The starting design is a 70-residue, four-helix minibinder against a CBS domain-containing protein.

Target sequence: MIAKEFEDYLLQHEETFLTPGENLAVMIDTHNVDHAILLLSQMTYSRVPVVTADKKFVGTISLTDIMSYRMRHDLPEEEFMMTDIVHMTKMDDLTVGLDYTVSDVLHKLVDESFLPVVGEDQHFYGIITRKSILKAVNSLLHGFSKKYEIRKK

Starting design: SEMEALLAVLLAYREEEGPDDPGVNLQILIAERLIERGVGFFDDDYEAAFDEVVAEPEVRALYNEYVRRR

Here is the predicted structure of the unmutated complex.
Amino acid sequence: MIAKEFEDYLLQHEETFLTPGENLAVMIDTHNVDHAILLLSQMTYSRVPVVTADKKFVGTISLTDIMSYRMRHDLPEEEFMMTDIVHMTKMDDLTVGLDYTVSDVLHKLVDESFLPVVGEDQHFYGIITRKSILKAVNSLLHGFSKKYEIRKK
Amino acid sequence: SEMEALLAVLLAYREEEGPDDPGVNLQILIAERLIERGVGFFDDDYEAAFDEVVAEPEVRALYNEYVRRR
């Protein structure tokens, strides 16, 4: 497999982007803490994207961010639970634009478990994960079988 | 290099998921062997180096394990 074909293959696997409808992959910035705790506790991911109702990227959030906010602000329980999650959303995440390259994505995924894909006007298109890279490379393993069969003969 | 970045991503993924996935281990071994040869994804000699790596007995053995477990 030549390098350009490999890069084209990885880019064609954009279907591995998580969408809002898949296992609560994103949250809305005006959801409150009560709602967010419920959703995050049901998810396999520890950190999820936060967007506006208009699908503008805001940042990411985890249960740890929510609990850290509570410890810093000493709010009554009911006030804490009604606080919008935008107030505890991490906003300094690494992201990539629509013009991302394989190299840029790989280097950023060394330190991040996923990368939000954010376009013009802050529109959120989805995320790229370490798992999605592995799935894209998996076709090399299947093409490997064809090469072995040729060589055996 | 991109191959070193891929290896780092694969290792980070294995740390998250555990060491028992032959497919992940196979991808890691292949990346390690290409790095030993000084070959990256986008080098003109990638395909030739990849063909040599996949012919290595250790790589073939791990590939066979991967196929058995699928």

Binder helix 1 lies across target L106, L109, V110 and L134, with binder E2 hydrogen bonding to target S103 at one end and binder E16 forming a salt bridge with target R130 at the other. The binder's loop residues F41 and F42 sit by the target's N-terminal helix, while its helices 2, 3 and 4 meet the stretch from target V137 to Y148. Every structure here, and every gain, loss or lack of change, is a computational estimate rather than a measurement.

## Variant 1: F41->L

Binder F41 sits in a loop and packs against target F6. Substituting leucine is predicted to be strongly beneficial, and this becomes the best design so far.

L41 keeps the F6 contact. Elsewhere, binder V9 gains target I133 and binder V24 and Q27 gain target L134, while the binder-to-target contacts L10–L134, Q27–L141 and Y66–N138 are lost. The smaller hydrophobic side chain may let the whole binder settle differently.

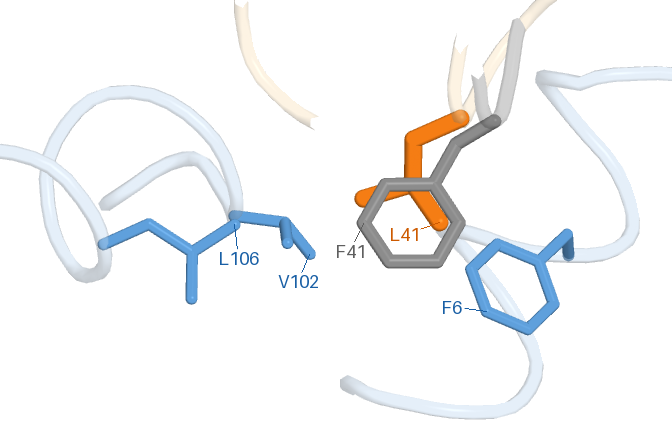
F41->L beside target F6, V102 and L106, with the old side chain in gray, the new one in orange and target residues in blue. The close-ups each come from a single predicted structure, whose polar contacts are dashed; the text follows the consensus of the predictions, so the two can differ.

## Variant 2: Q27->L

In the best design so far, binder Q27 on helix 2 packs against target L134 and V137 and hydrogen bonds to N138. With leucine here, predicted binding is sharply reduced.

The variant has no reliable modelled pose. Leucine is similar in size but lacks the amide, suggesting that this site needs a polar tip as well as nonpolar packing.

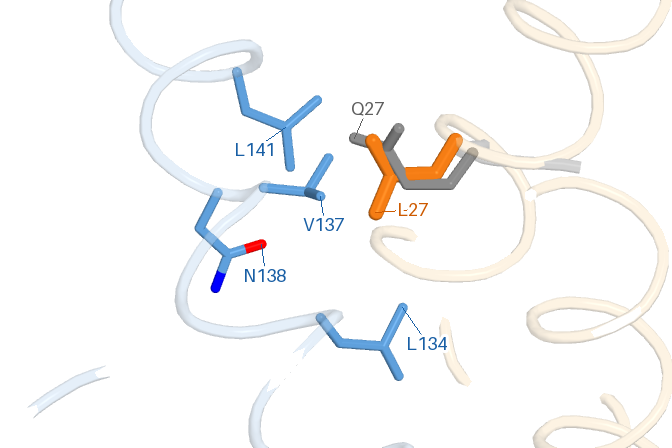
Q27->L with target L134, V137, N138 and L141.

## Variant 3: Y66->W

Binder Y66, on helix 4, rests against target L141. The substitution to tryptophan is predicted to be deleterious.

W66 touches both L141 and H142, but binder L6 loses target V137 and binder Q27 loses target L134. The larger ring may gain its local contact at the cost of displacing the binder elsewhere.

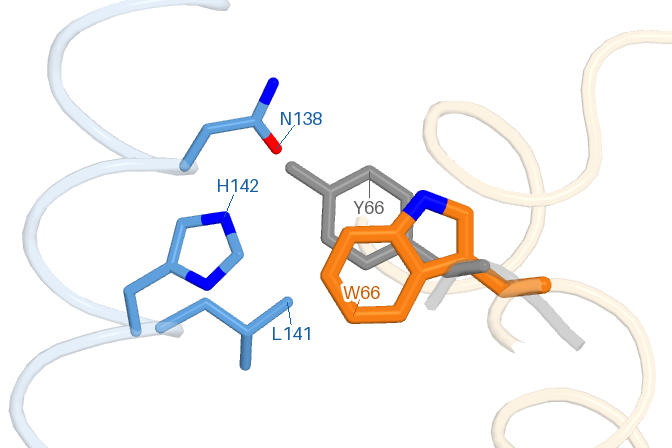
Y66->W near target N138, L141 and H142.

## Variant 4: Y13->D and E16->S

Both positions are on binder helix 1, where Y13 packs against target R130, K131 and L134, and E16 pairs with R130. Together, the substitutions greatly reduce predicted binding.

No dependable pose emerges. Aspartate removes a broad aromatic surface and serine removes the charge facing R130. Either could matter, and this variant cannot separate them.

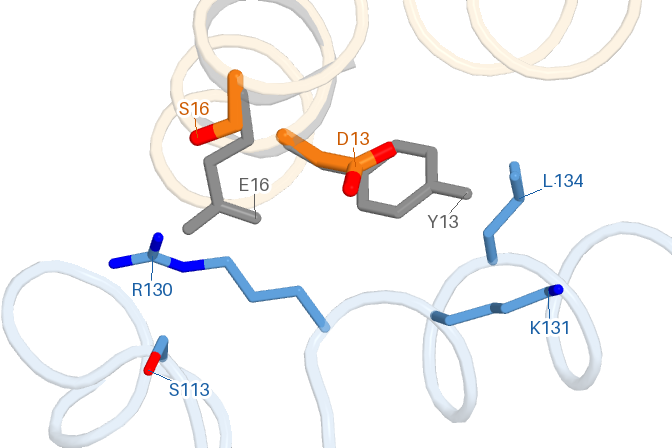
Y13->D and E16->S, laid onto the earlier design's pose, with target S113, R130, K131 and L134.

## Variant 5: L6->Q

Binder L6 on helix 1 contacts target L106 and V137. Glutamine in its place is predicted to be highly deleterious.

The binder can no longer be placed with confidence. A likely reason is that an amide between these hydrophobic side chains would give up water without finding a hydrogen-bond partner.

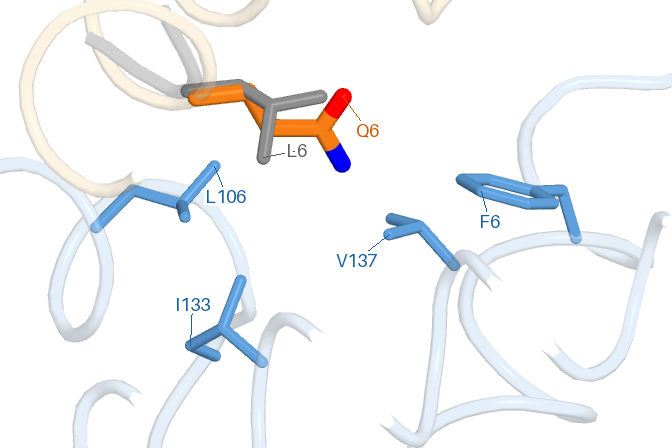
L6->Q, laid onto the earlier design's pose, among target F6, L106, I133 and V137.

## Variant 6: Q27->V and N64->W

Binder Q27 touches target L134, V137 and N138, whereas N64 on helix 4 has no consistent target contact. Predicted binding is reduced for the pair.

V27 packs against V137 and L141 but loses L134 and the N138 hydrogen bond, and W64 makes no lasting contact. Binder L41 gains target A3 and binder R70 hydrogen bonds to target H142, while binder L6 loses target V137. Losing the amide is a plausible cause, as in variant 2, although W64 may contribute.

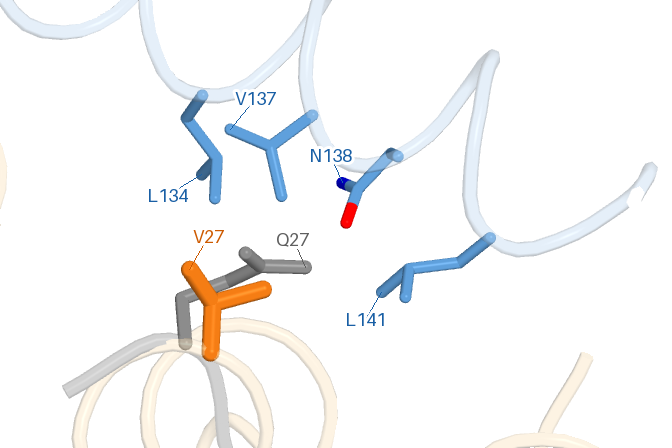
Q27->V with target L134, V137, N138 and L141.

## Variant 7: E16->D

Binder E16 forms the salt bridge with target R130. Shortening it to aspartate is predicted to be neutral, and the best design so far keeps glutamate.

D16 preserves the bridge, and binder L10 regains target L134. The flexible arginine can probably reach either acid, making charge more important than exact length.

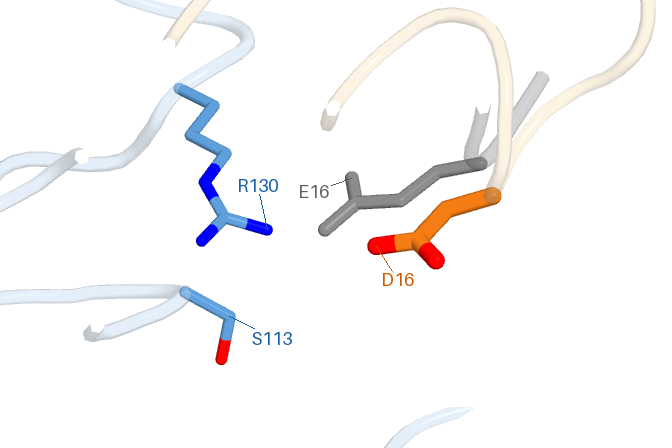
E16->D beside target S113 and R130.

## Variant 8: A5->R and Q27->L

Binder A5 on helix 1 lies against target L106 and H107, and Q27 meets L134, V137 and N138. This combination is predicted to be strongly deleterious.

The model gives no trustworthy pose. Arginine might crowd the space that alanine occupies, but Q27->L alone already has this effect, so the variant says little about position 5.

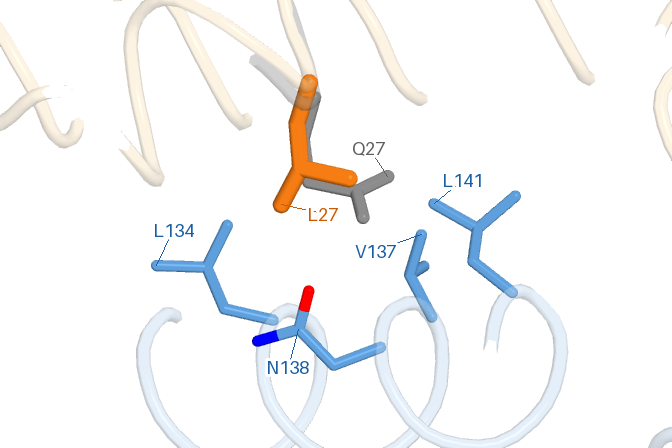
Q27->L shown against target L134, V137, N138 and L141.

## Variant 9: E16->W

Tryptophan replaces binder E16, the acidic partner of target R130. Predicted binding is greatly reduced.

The modelled placement becomes uncertain. Tryptophan can stack against arginine, but it cannot form a salt bridge and is much bulkier. Since aspartate is tolerated, the lost charge is a likely cause, perhaps along with crowding.

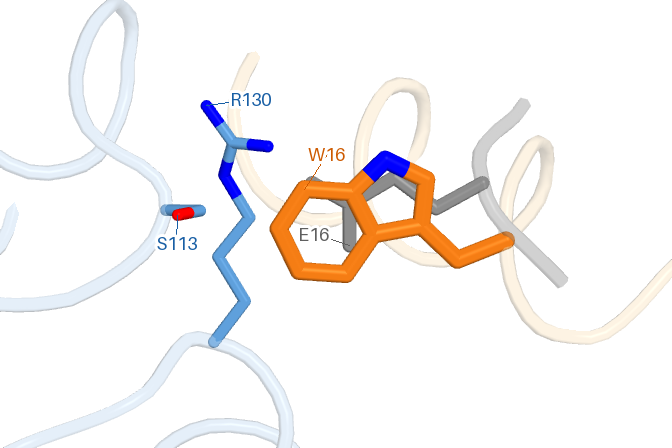
E16->W, laid onto the earlier design's pose, near target S113 and R130.

## Variant 10: Y13->W and Y63->N

Binder Y13 lies against target R130, K131 and L134. On helix 4, binder Y63 packs against target F144 and S145 and hydrogen bonds to S145. The double substitution is predicted to be very deleterious.

No convincing pose is found. Tryptophan may be too large for the first site, and asparagine too short to fill the second, but their effects cannot be told apart.

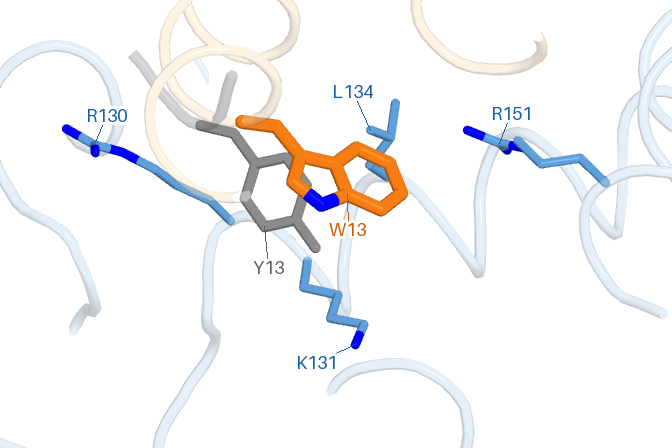
Y13->W with target R130, K131, L134 and R151.

## Variant 11: V9->A

Binder V9, in the middle of helix 1, is surrounded by target L106, L109, V110, R130 and I133. Alanine brings a large reduction in predicted binding.

The complex has no well-defined pose. Although alanine favors helices, removing valine's methyl groups probably leaves this largely hydrophobic pocket underfilled.

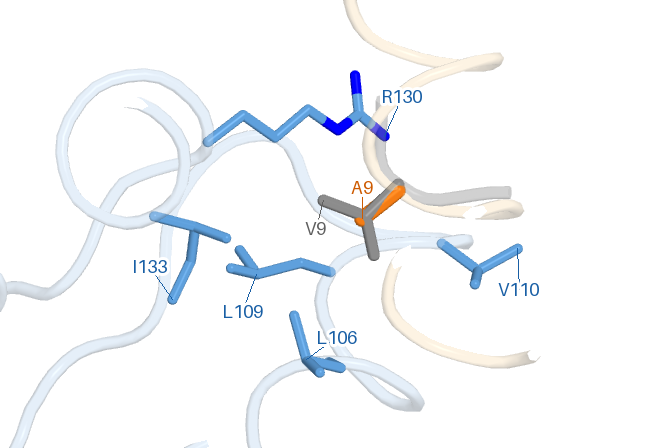
V9->A among target L106, L109, V110, R130 and I133.

## Variant 12: E2->S

At the start of helix 1, binder E2 packs against target S103 and hydrogen bonds to it. Serine here is predicted to be deleterious.

S2 only grazes S103 and L106, and is probably too short to keep the hydrogen bond. Contacts shift further along too: binder V9 and L10 gain target L134, while the binder-to-target contacts L6–V137, V9–I133 and V24–L134 disappear.

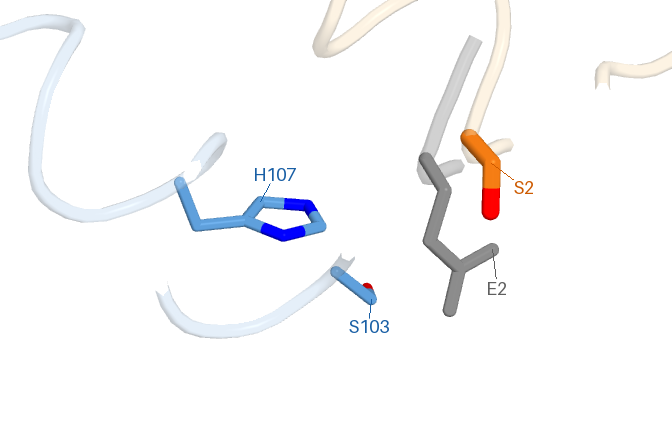
E2->S beside target S103 and H107.

## Variant 13: Y13->F

This substitution removes just the hydroxyl from binder Y13, which packs against target R130, K131 and L134. Predicted binding is sharply reduced.

Even with the ring retained, there is no reliable pose. Y13 shows no hydrogen bond to the target, so its contacts do not explain why the hydroxyl matters so much.

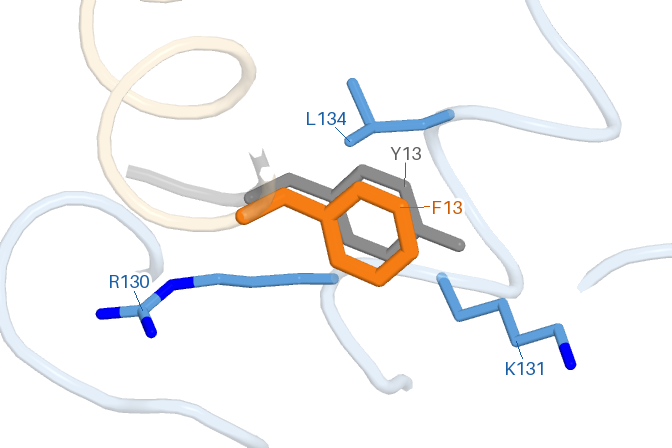
Y13->F with target R130, K131 and L134.

## Variant 14: F42->Y

Binder F42 reaches from the loop to target A3, F6 and V102. With a hydroxyl added to its ring, predicted binding is reduced.

Y42 loses that packing and merely brushes target M1 and S103. The nonpolar site may have neither room nor a partner for a hydroxyl, forcing the ring away.

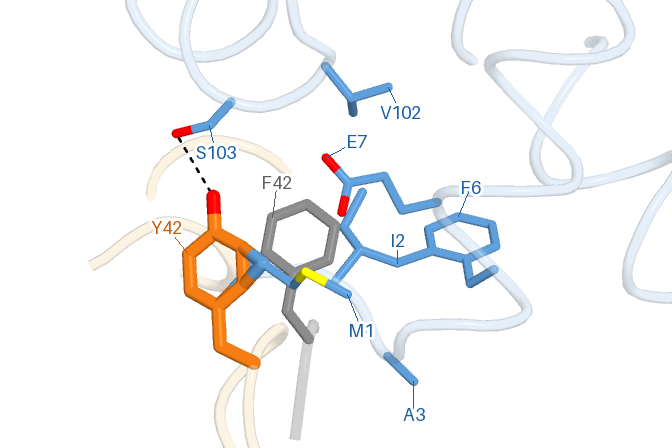
F42->Y near target M1, I2, A3, F6, E7, V102 and S103.

## Variant 15: Y13->E

Glutamate replaces the binder Y13 ring that lies against target R130, K131 and L134. The effect is predicted to be strongly deleterious.

The variant lacks a dependable pose, although an acid might seem suited to the neighboring arginine and lysine. Taken with the phenylalanine result, this suggests that neither charge nor a bare ring reproduces tyrosine's fit.

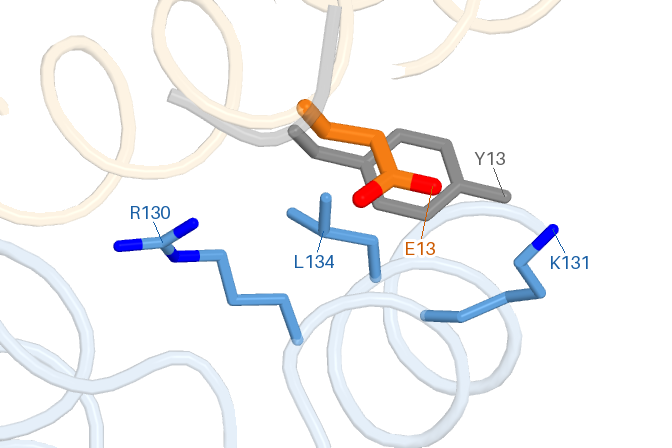
Y13->E beside target R130, K131 and L134.

## Variant 16: A8->R and D51->M

Binder A8 on helix 1 touches target V110, and binder D51 on helix 3 forms a salt bridge with target K147. Predicted binding is improved, and both substitutions are carried forward.

R8 keeps the V110 contact, presumably through the nonpolar part of its side chain. M51 gives up the salt bridge and packs against target Y148, while binder L10 regains target L134. Methionine against an aromatic ring may be worth more than an exposed ion pair, but neither substitution is tested alone, so the credit belongs to the pair.

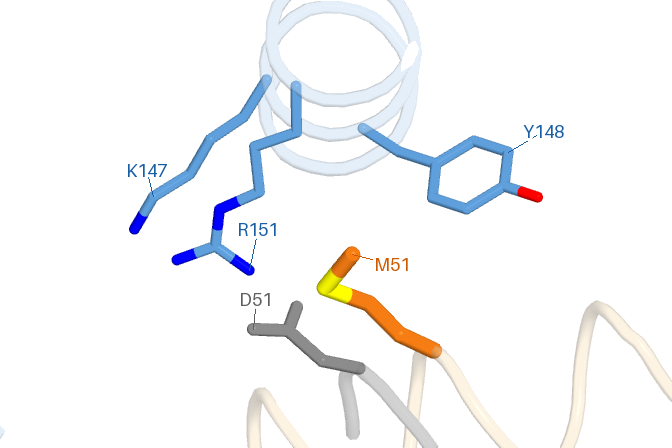
D51->M with target K147, Y148 and R151.

## What this target wants from a binder

The best design overall is variant 16, which carries A8->R, F41->L and D51->M. Its predicted binding is greatly improved over the starting design, and its interface is modelled with confidence.

Final design: SEMEALLRVLLAYREEEGPDDPGVNLQILIAERLIERGVGLFDDDYEAAFMEVVAEPEVRALYNEYVRRR

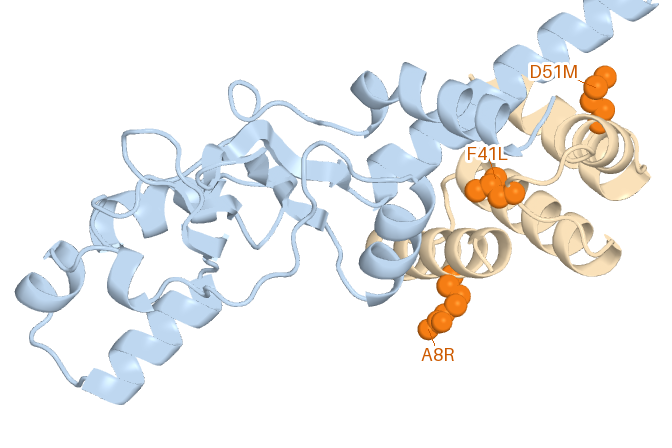
The whole final complex, with the target in pale blue, the binder in pale orange and the side chains that differ from the start as orange spheres.

The predictions favor a binder helix 1 with a well-filled hydrophobic face: L6 against target L106 and V137, and V9 in the pocket around target L109, V110 and I133. Around this core they favor specific polar groups, namely binder E2 reaching target S103, tyrosine at position 13 against target R130, K131 and L134, and either acid at position 16 for target R130. On helix 2, they favor Q27, which in the final model hydrogen bonds to target N138 and the backbone of V137.

In the binder loop, the predictions prefer leucine at 41 and phenylalanine at 42 against target F6. Binder F50, Y63 and Y66 cover target L141, with tyrosine preferred to tryptophan at 66, and binder E47 pairs with target K147. Binder R8 on target V110 and M51 on target Y148 are favored as a combination.

The predictions argue against placing polar groups in the hydrophobic sites at binder positions 6 and 42, shrinking V9, replacing Y13, or removing the polar interactions at positions 2, 16 and 27. They also caution against adding bulk for the sake of a local contact, which can come with lost packing elsewhere.